User: What surface does this antibody Fv cover on its target, a ParB N-terminal domain-containing protein from Streptomyces?

Target: MTGMPYQGRLSTGLFNDRQIRAKEFNRWDQCHSAFTRGKRREIVDGYKAEITKRGGPKQPIWLDVDDATGHVYIGDGHHRAVALMELGVTEFAFHWRSCAKGGWFTMPPLERETFPFHLLSL

Starting Fv: VH: EVKLEESGGGLVQPGGSMKLSCATSGFTFSSYLMDWVRQSPEKGLEWVAEIGLKSVSYATYYAESVKGRFTISRDDSKRRVYLQMNTLRAEDTGIYYCTGAPLGVTILVYWGQGTLVTVSA VL: DVVMTQTPLSLPVSLGNQASISCRSSQSLSYDKGKNYLHWYLQKPGQSPKLLIYKASNRASGVPDRFSGSGSGTDFTLKISRVEAEDLGVYFCSQDDELPLTFGSGTKLEIK

Co-folded model of the target and the binder:
């Protein structure tokens, strides 16, 4: 009842189309293009200011693991991921959860359930 | 007086190559995002490519329809922007405009008069 | 991609009358109060597009006050209070909220 979600750290170099994928977009290059201007750019720039001031974002990125494929996606945190990459930050904090095909989630892992790091091996 | 003047258009066969050039004057070129936009009767106005400033290492972006075939570049010292077009297709036919947006804005404020590109057998 | 839908495609008008052109986007172009990533261009015959209205409601330099823009979210309107002969041409809305930049199909304003 009082347990906290697992929290880990990973390299921002893992944000690519073979390791940690962008869920909202088919490819990371589409994500970067969409975030160059407008509302998305405003949000990215806000996170860049926050990260610079604090040494990191206020909220960890959520990673979604697709149970059927073993693929890992950004579930929540696309703008934070882009902000971290643009700032040249090398690591990021994350929570994770597994999800069934179609995006339905199981309960988030508690502190004792570590992330399946082997899914990010090329 | 702000001027943008496109050149290099003409008739080319499918599969061919062509390089467009845009000469600019009357504004601080190195502080502008530069874009190519094309116009055809079938598709109307269609964004093609954009090149950023030196401060972002001249980052480039392309419409999906031209990605891998077209290359945008700029020469800040000559105040020029270029579009290298390879593997041209009939659907690339149109009037190509050089356009620009001032620093801190993304609104395409200045437009050239355009250069016609015709891709036909 | 953000789809921009303009209506009407052709707008015949008598000189001196009002004209109204609609633009609808497939996603909200509003971020905050006053930040609308929607612009209007006029392309006169034989010319390139020229910026007319930016950020939904601001007239570009030299644009007469008979042109006004309004709207927010996904619905935007351009109005010309008293059409003059120099206003004839094709009007385009556009968005710069995200790449690719996208444009409406155009509204041809012509004499009735």
């Amino acid at each position: 009842m009082t347990g906290m979600p697992y929290q880990g750290r990973l390299s921002t170099g893992l944000f690519n189309d073979r390791q940690i994928r962008a869920k909202e977009f088919n490819r990371w290059d589409q994500c970067h293009s969409a975030f160059t201007r407008g509302k998305r750019r405003e949000i990215v720039d806000g996170y860049k200011a926050e990260i610079t001031k604090r040494g990191g974002p206020k909220q960890p990125i959520w990673l979604d693991v697709d149970d059927a494929t073993g693929h890992v996606y950004i579930g929540d945190g696309h703008h934070r991921a882009v902000a971290l990459m643009e700032l040249g930050v090398t690591e990021f904090a994350f929570h994770w959860r597994s999800c069934a095909k179609g995006g339905w989630f199981t309960m988030p892992p508690l502190e004792r359930e570590t992330f399946p790091f082997h899914l990010l091996s090329l | 007086e702000v001027k943008l003047e496109e050149s290099g258009g003409g008739l080319v066969q499918p599969g061919g190559s062509m390089k467009l050039s845009c000469a600019t004057s009357g504004f601080t070129f190195s502080s502008y995002l530069m874009d190519w936009v094309r116009q055809s009767p079938e598709k109307g106005l269609e964004w093609v490519a954009e090149i950023g400033l030196k401060s972002v290492s001249y980052a480039t972006y392309y419409a999906e329809s031209v990605k891998g075939r077209f290359t945008i570049s700029r020469d800040d010292s000559k105040r020029r922007v270029y579009l290298q077009m390879n593997t041209l297709r009939a659907e690339d036919t149109g009037i190509y405009y050089c356009t620009g947006a001032p620093l801190g804005v993304t609104i395409l404020v200045y437009w050239g008069q355009g250069t016609l590109v015709t891709v036909s057998a | 991609d953000v789809v921009m839908t303009q209506t009407p495609l052709s707008l015949p008008v008598s000189l001196g009358n009002q004209a109204s052109i609609s633009c609808r986007s497939s996603q909200s172009l509003s971020y905050d109060k006053g930040k609308n990533y929607l612009h209007w261009y006029l392309q006169k015959p034989g010319q390139s597009p020229k910026l007319l209205i930016y950020k939904a409601s601001n007239r570009a330099s030299g644009v007469p006050d008979r042109f006004s823009g309004s709207g927010s979210g996904t619905d935007f309107t351009l109005k010309i209070s008293r059409v003059e002969a120099e206003d004839l041409g094709v009007y385009f809305c556009s968005q710069d909220d995200e790449l690719p930049l996208t444009f409406g199909s155009g509204t041809k304003l012509e004499i009735k």

Reply: It covers mainly target S33 to E42, where a short loop, R37 and G38, joins helical segments. Heavy E50 forms a salt bridge with target R37, light D97 with K39, and light K35 with E42. Binder residues are marked heavy or light, and numbering is sequential along each chain. All structures and effects on binding come from computation, with nothing measured in an assay.

User: What comes of light S to F at position 30, Y to I at position 37 and D to Q at position 96?

Reply: A large predicted loss, with no reliable pose. In CDR-L1, light Y37 rests against target G38 and K39 and hydrogen-bonds to E42, while light S30 and D96 only graze the target. Isoleucine cannot make that bond, though its share of the loss is unknown.

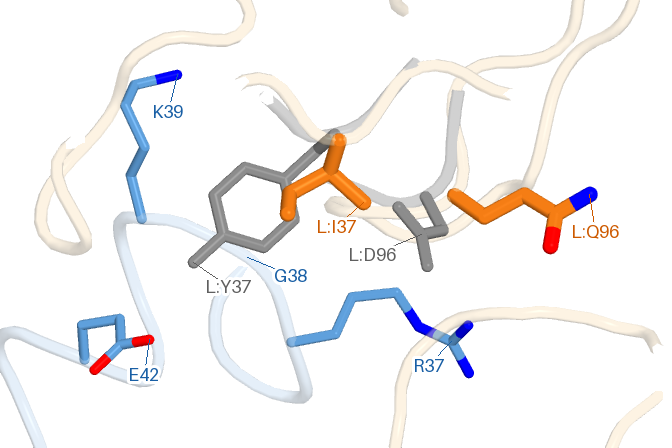
Light Y to I at position 37 and D to Q at position 96 are overlaid near target R37, G38, K39 and E42, with old side chains gray, new ones orange and the target blue. In every panel, a dashed line is a polar contact in that particular model; only those that persist from model to model count as bonds in the text.

User: And heavy S to N at position 30 and S to G at position 55, with light Y to H at position 31?

Reply: This mutant scores far below the baseline. Neither heavy serine holds a steady contact, but light Y31 lies against target K39 and E42. Histidine's smaller ring may cover them poorly, although the mutant's placement is uncertain and no substitution is isolated.

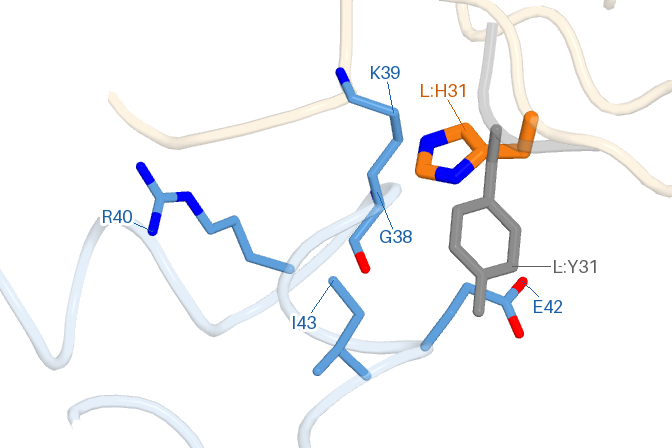
Light Y to H at position 31 is overlaid near target K39, E42 and I43.

User: What about heavy E to I at position 50, with light Y to V at position 37 and L to V at position 99?

Reply: It is predicted to bind far worse. No dependable pose emerges, but heavy E50's charge and light Y37's hydroxyl are gone, and valine has less reach than light L99, which meets target S33, T36 and R37. Any of these could matter.

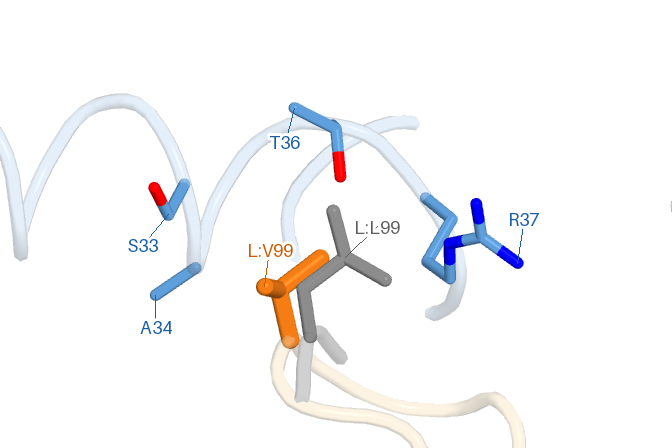
Light L to V at position 99 is overlaid beside target S33, T36 and R37.

User: Heavy L to F at position 33, alone?

Reply: That is predicted to be highly damaging. Heavy L33, in CDR-H1, has no lasting target contact and the mutant cannot be placed reliably, so contacts do not explain it.

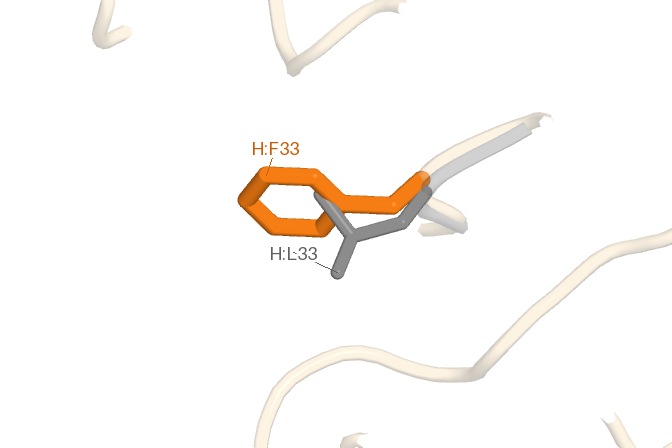
Heavy L to F at position 33 is shown on the baseline pose, with no target residue nearby.

User: Light L to G at position 29 and Y to D at position 37?

Reply: The pair is predicted to be strongly deleterious, leaving the pose unresolved. Light L29 only brushes target K39. Glycine may loosen CDR-L1, while aspartate removes light Y37's ring and may repel target E42.

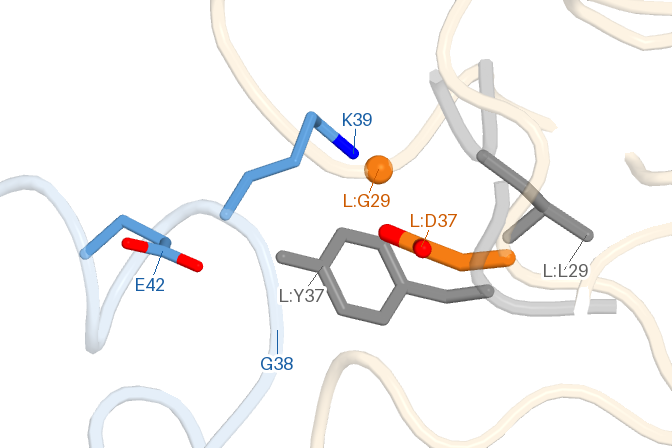
Light L to G at position 29 and Y to D at position 37 are overlaid near target G38, K39 and E42.

User: How about heavy L to F at position 33, E to P at position 50 and V to D at position 56?

Reply: A large predicted gain makes this the new baseline. The pose shifts. Heavy F33 now lies against target R37 and R41, and heavy P50 trades the old salt bridge for packing on T36 and R37. Heavy D56, where valine had no steady contact, forms a salt bridge with target R41, despite sitting against the like-charged E86.

Target R37 gains a salt bridge from heavy D35 and packing from heavy W47, and heavy T60 makes a backbone hydrogen bond to target S33. Heavy Y61 leaves target T36, and both heavy E64's attraction to target R27 and heavy K67's repulsion of it disappear. Since the phenylalanine alone is damaging, its effect seems to depend on its companions.

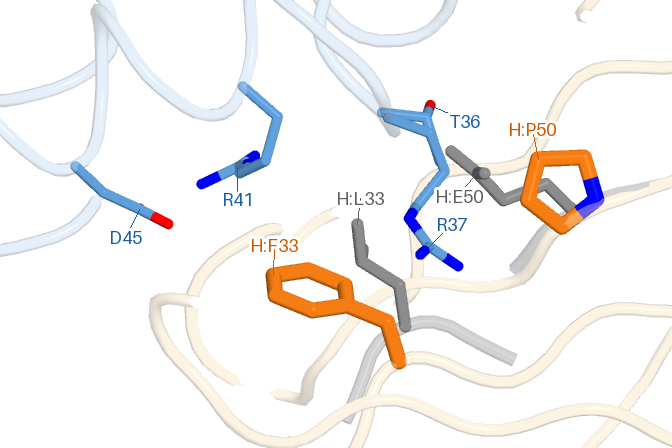
Heavy L to F at position 33 and E to P at position 50 appear in the new pose with target T36, R37, R41 and D45.

User: From there, heavy T to N at position 106?

Reply: The mutant scores far below the new baseline and has no clear pose. In CDR-H3, heavy T106 makes a backbone hydrogen bond to target R37 and nestles against G38, R41 and E42. Asparagine, more polar and lacking the methyl group, may fit poorly there.

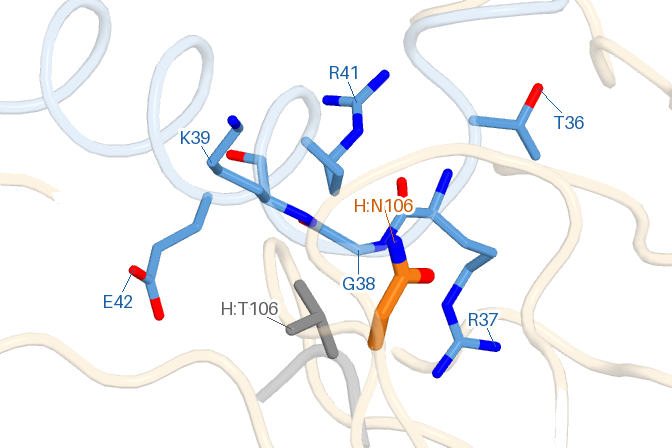
Heavy T to N at position 106 is overlaid among target R37, G38, R41 and E42.

User: And heavy T to H at position 106?

Reply: Again a large predicted loss, without a trustworthy pose. Both replacements are bigger than threonine and lack its beta branch, suggesting a snug site.

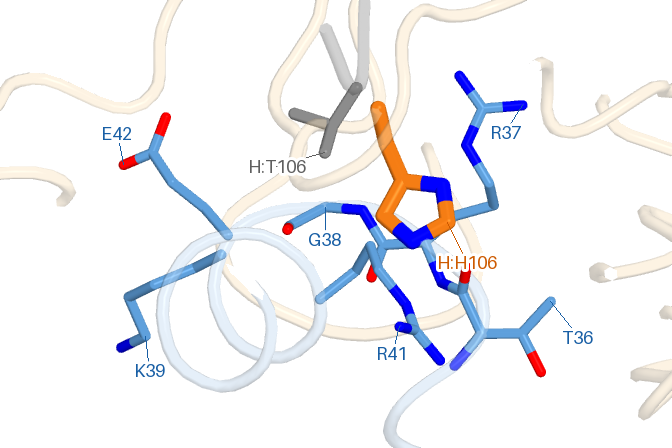
Heavy T to H at position 106 is overlaid among target R37, G38, R41 and E42.

User: Light D to H at position 96?

Reply: It is predicted to bind much worse. In the baseline, light D96 of CDR-L3 touches target G38 and shares a backbone-to-backbone hydrogen bond with K39. A ring might disrupt that close approach, though the new contacts are unknown.

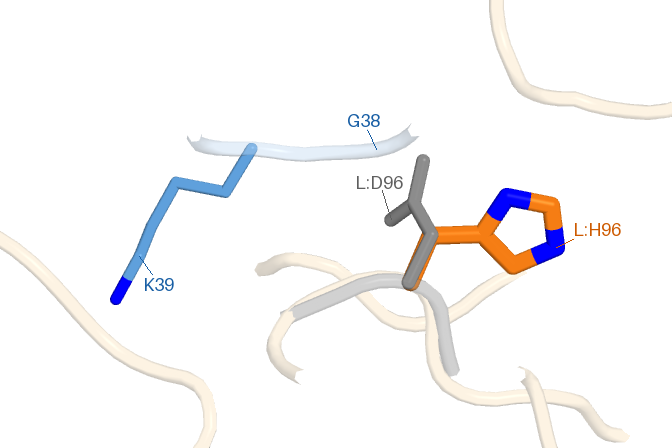
Light D to H at position 96 is overlaid beside target G38 and K39.

User: What does light L to P at position 101 do?

Reply: It is predicted to be very damaging, with no settled pose. Light L101 touches target R37 in the starting design but has no steady contact in this baseline. Contacts give no explanation, though proline may distort CDR-L3.

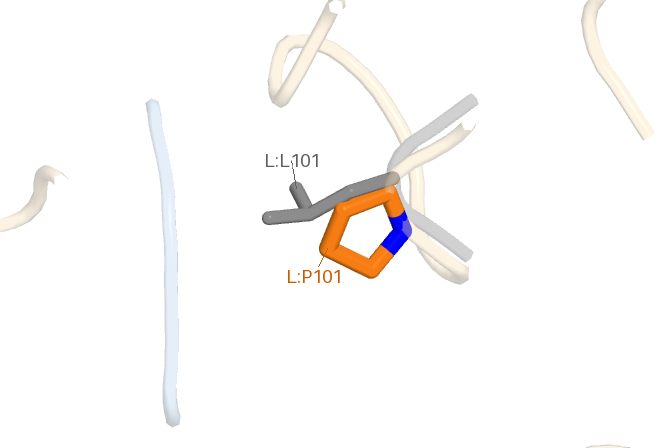
Light L to P at position 101 is shown with no target residue nearby.

User: Heavy D to R at position 56?

Reply: This scores far below the baseline. Reversing the charge removes the salt bridge to target R41 and probably repels it. Pairing with target E86 is conceivable, but no reliable pose supports that.

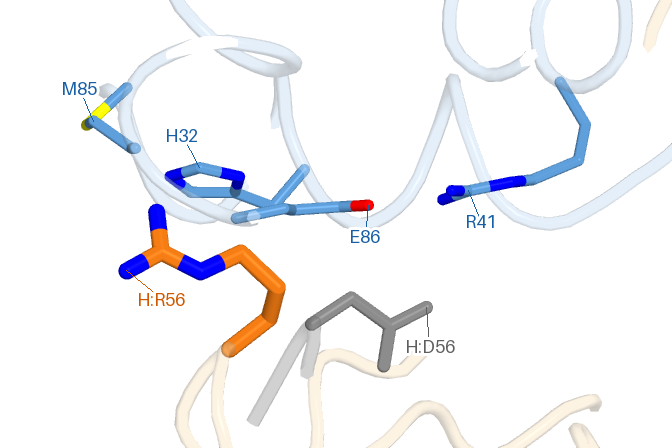
Heavy D to R at position 56 appears with target H32, R41, M85 and E86.

User: Heavy S to R at position 55, with light Y to F at position 31 and D to Y at position 96?

Reply: Together they are predicted to be severely deleterious, and the pose is uncertain. Heavy S55 only skims target K48 and E86, while light Y31 rests on K39 and I43. A ring replacing light D96 may again crowd target G38, but the effects cannot be separated.

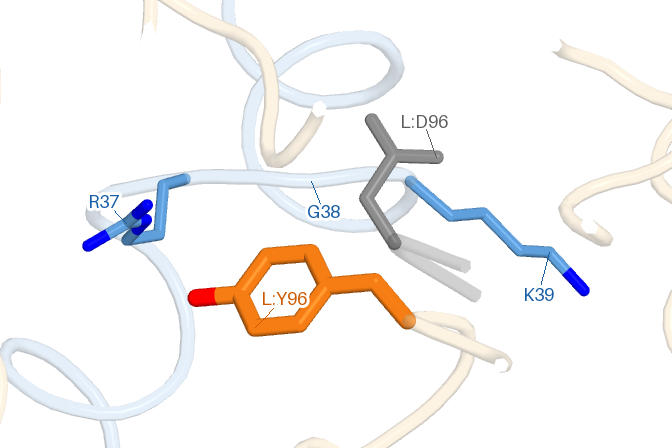
Light D to Y at position 96 appears with target R37, G38 and K39.

User: Heavy I to Y at position 107?

Reply: It is predicted to be beneficial and joins the baseline. Either side chain only grazes target R37, but heavy V105 gains a backbone hydrogen bond to that arginine, and heavy D56 now packs against target R41. The benefit may be indirect, through how CDR-H3 sits.

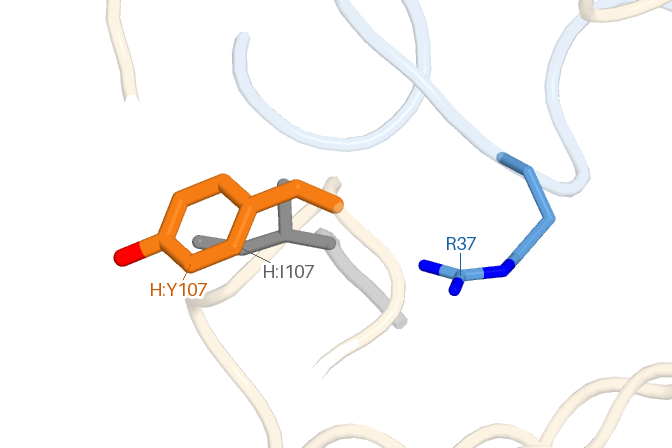
Heavy I to Y at position 107 appears beside target R37.

User: Heavy S to L at position 55?

Reply: A predicted loss, so serine stays. Both residues make only glancing contact with target K48 and E86, leaving the cause unclear. A hydrophobic side chain may suit this charged edge poorly.

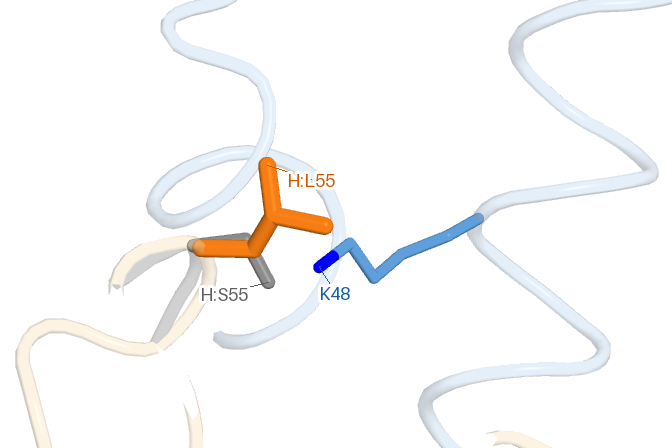
Heavy S to L at position 55 appears near target K48.

User: Heavy P to K at position 102 and V to Q at position 109?

Reply: This mutant scores above the baseline, and both substitutions are kept. Neither CDR-H3 position contacts the target steadily, before or after. Heavy A59 gains packing against target T36, hinting at an indirect adjustment that cannot be assigned to either.

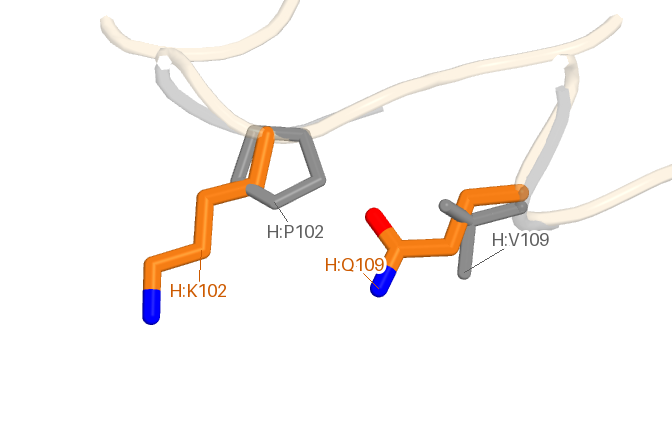
Heavy P to K at position 102 and V to Q at position 109 are shown with no target residue nearby.

User: Which design is best overall?

Reply: The one carrying heavy F33, P50, D56, K102, Y107 and Q109, with the light chain unchanged. It is predicted to bind far better than the start, through a confidently modelled interface.

Final Fv: VH: EVKLEESGGGLVQPGGSMKLSCATSGFTFSSYFMDWVRQSPEKGLEWVAPIGLKSDSYATYYAESVKGRFTISRDDSKRRVYLQMNTLRAEDTGIYYCTGAKLGVTYLQYWGQGTLVTVSA VL: DVVMTQTPLSLPVSLGNQASISCRSSQSLSYDKGKNYLHWYLQKPGQSPKLLIYKASNRASGVPDRFSGSGSGTDFTLKISRVEAEDLGVYFCSQDDELPLTFGSGTKLEIK

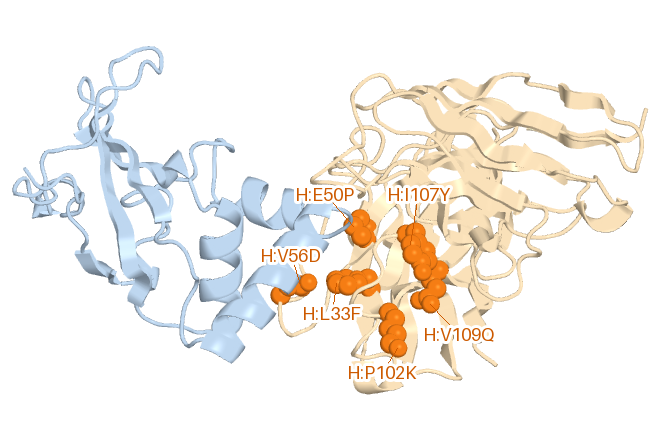
The whole complex shows the target in pale blue, the binder in pale orange and the substituted side chains as orange spheres.

User: What does this target want from a binder?

Reply: The predictions favor acids and rings around its basic residues. Target R37 takes charge pairing from heavy D35, packing from heavy F33, W47 and P50 and light L99, and backbone hydrogen bonds from heavy V105 and T106. Target R41 takes heavy F33 and an acid at heavy 56. Target K39 pairs with light D97 and lies against light Y31 and Y37, while target E42 takes a hydrogen bond from light Y37 and a salt bridge from light K55.

They also favor keeping heavy T106 and light D96 compact beside target G38, with heavy Y107 and the heavy K102 and Q109 pair in support. They disfavor arginine at heavy 56, leucine at heavy 55, proline at light 101, and heavy F33 without its accompanying substitutions. Replacing light Y31 or Y37 looks risky too, though that evidence comes only from combined substitutions.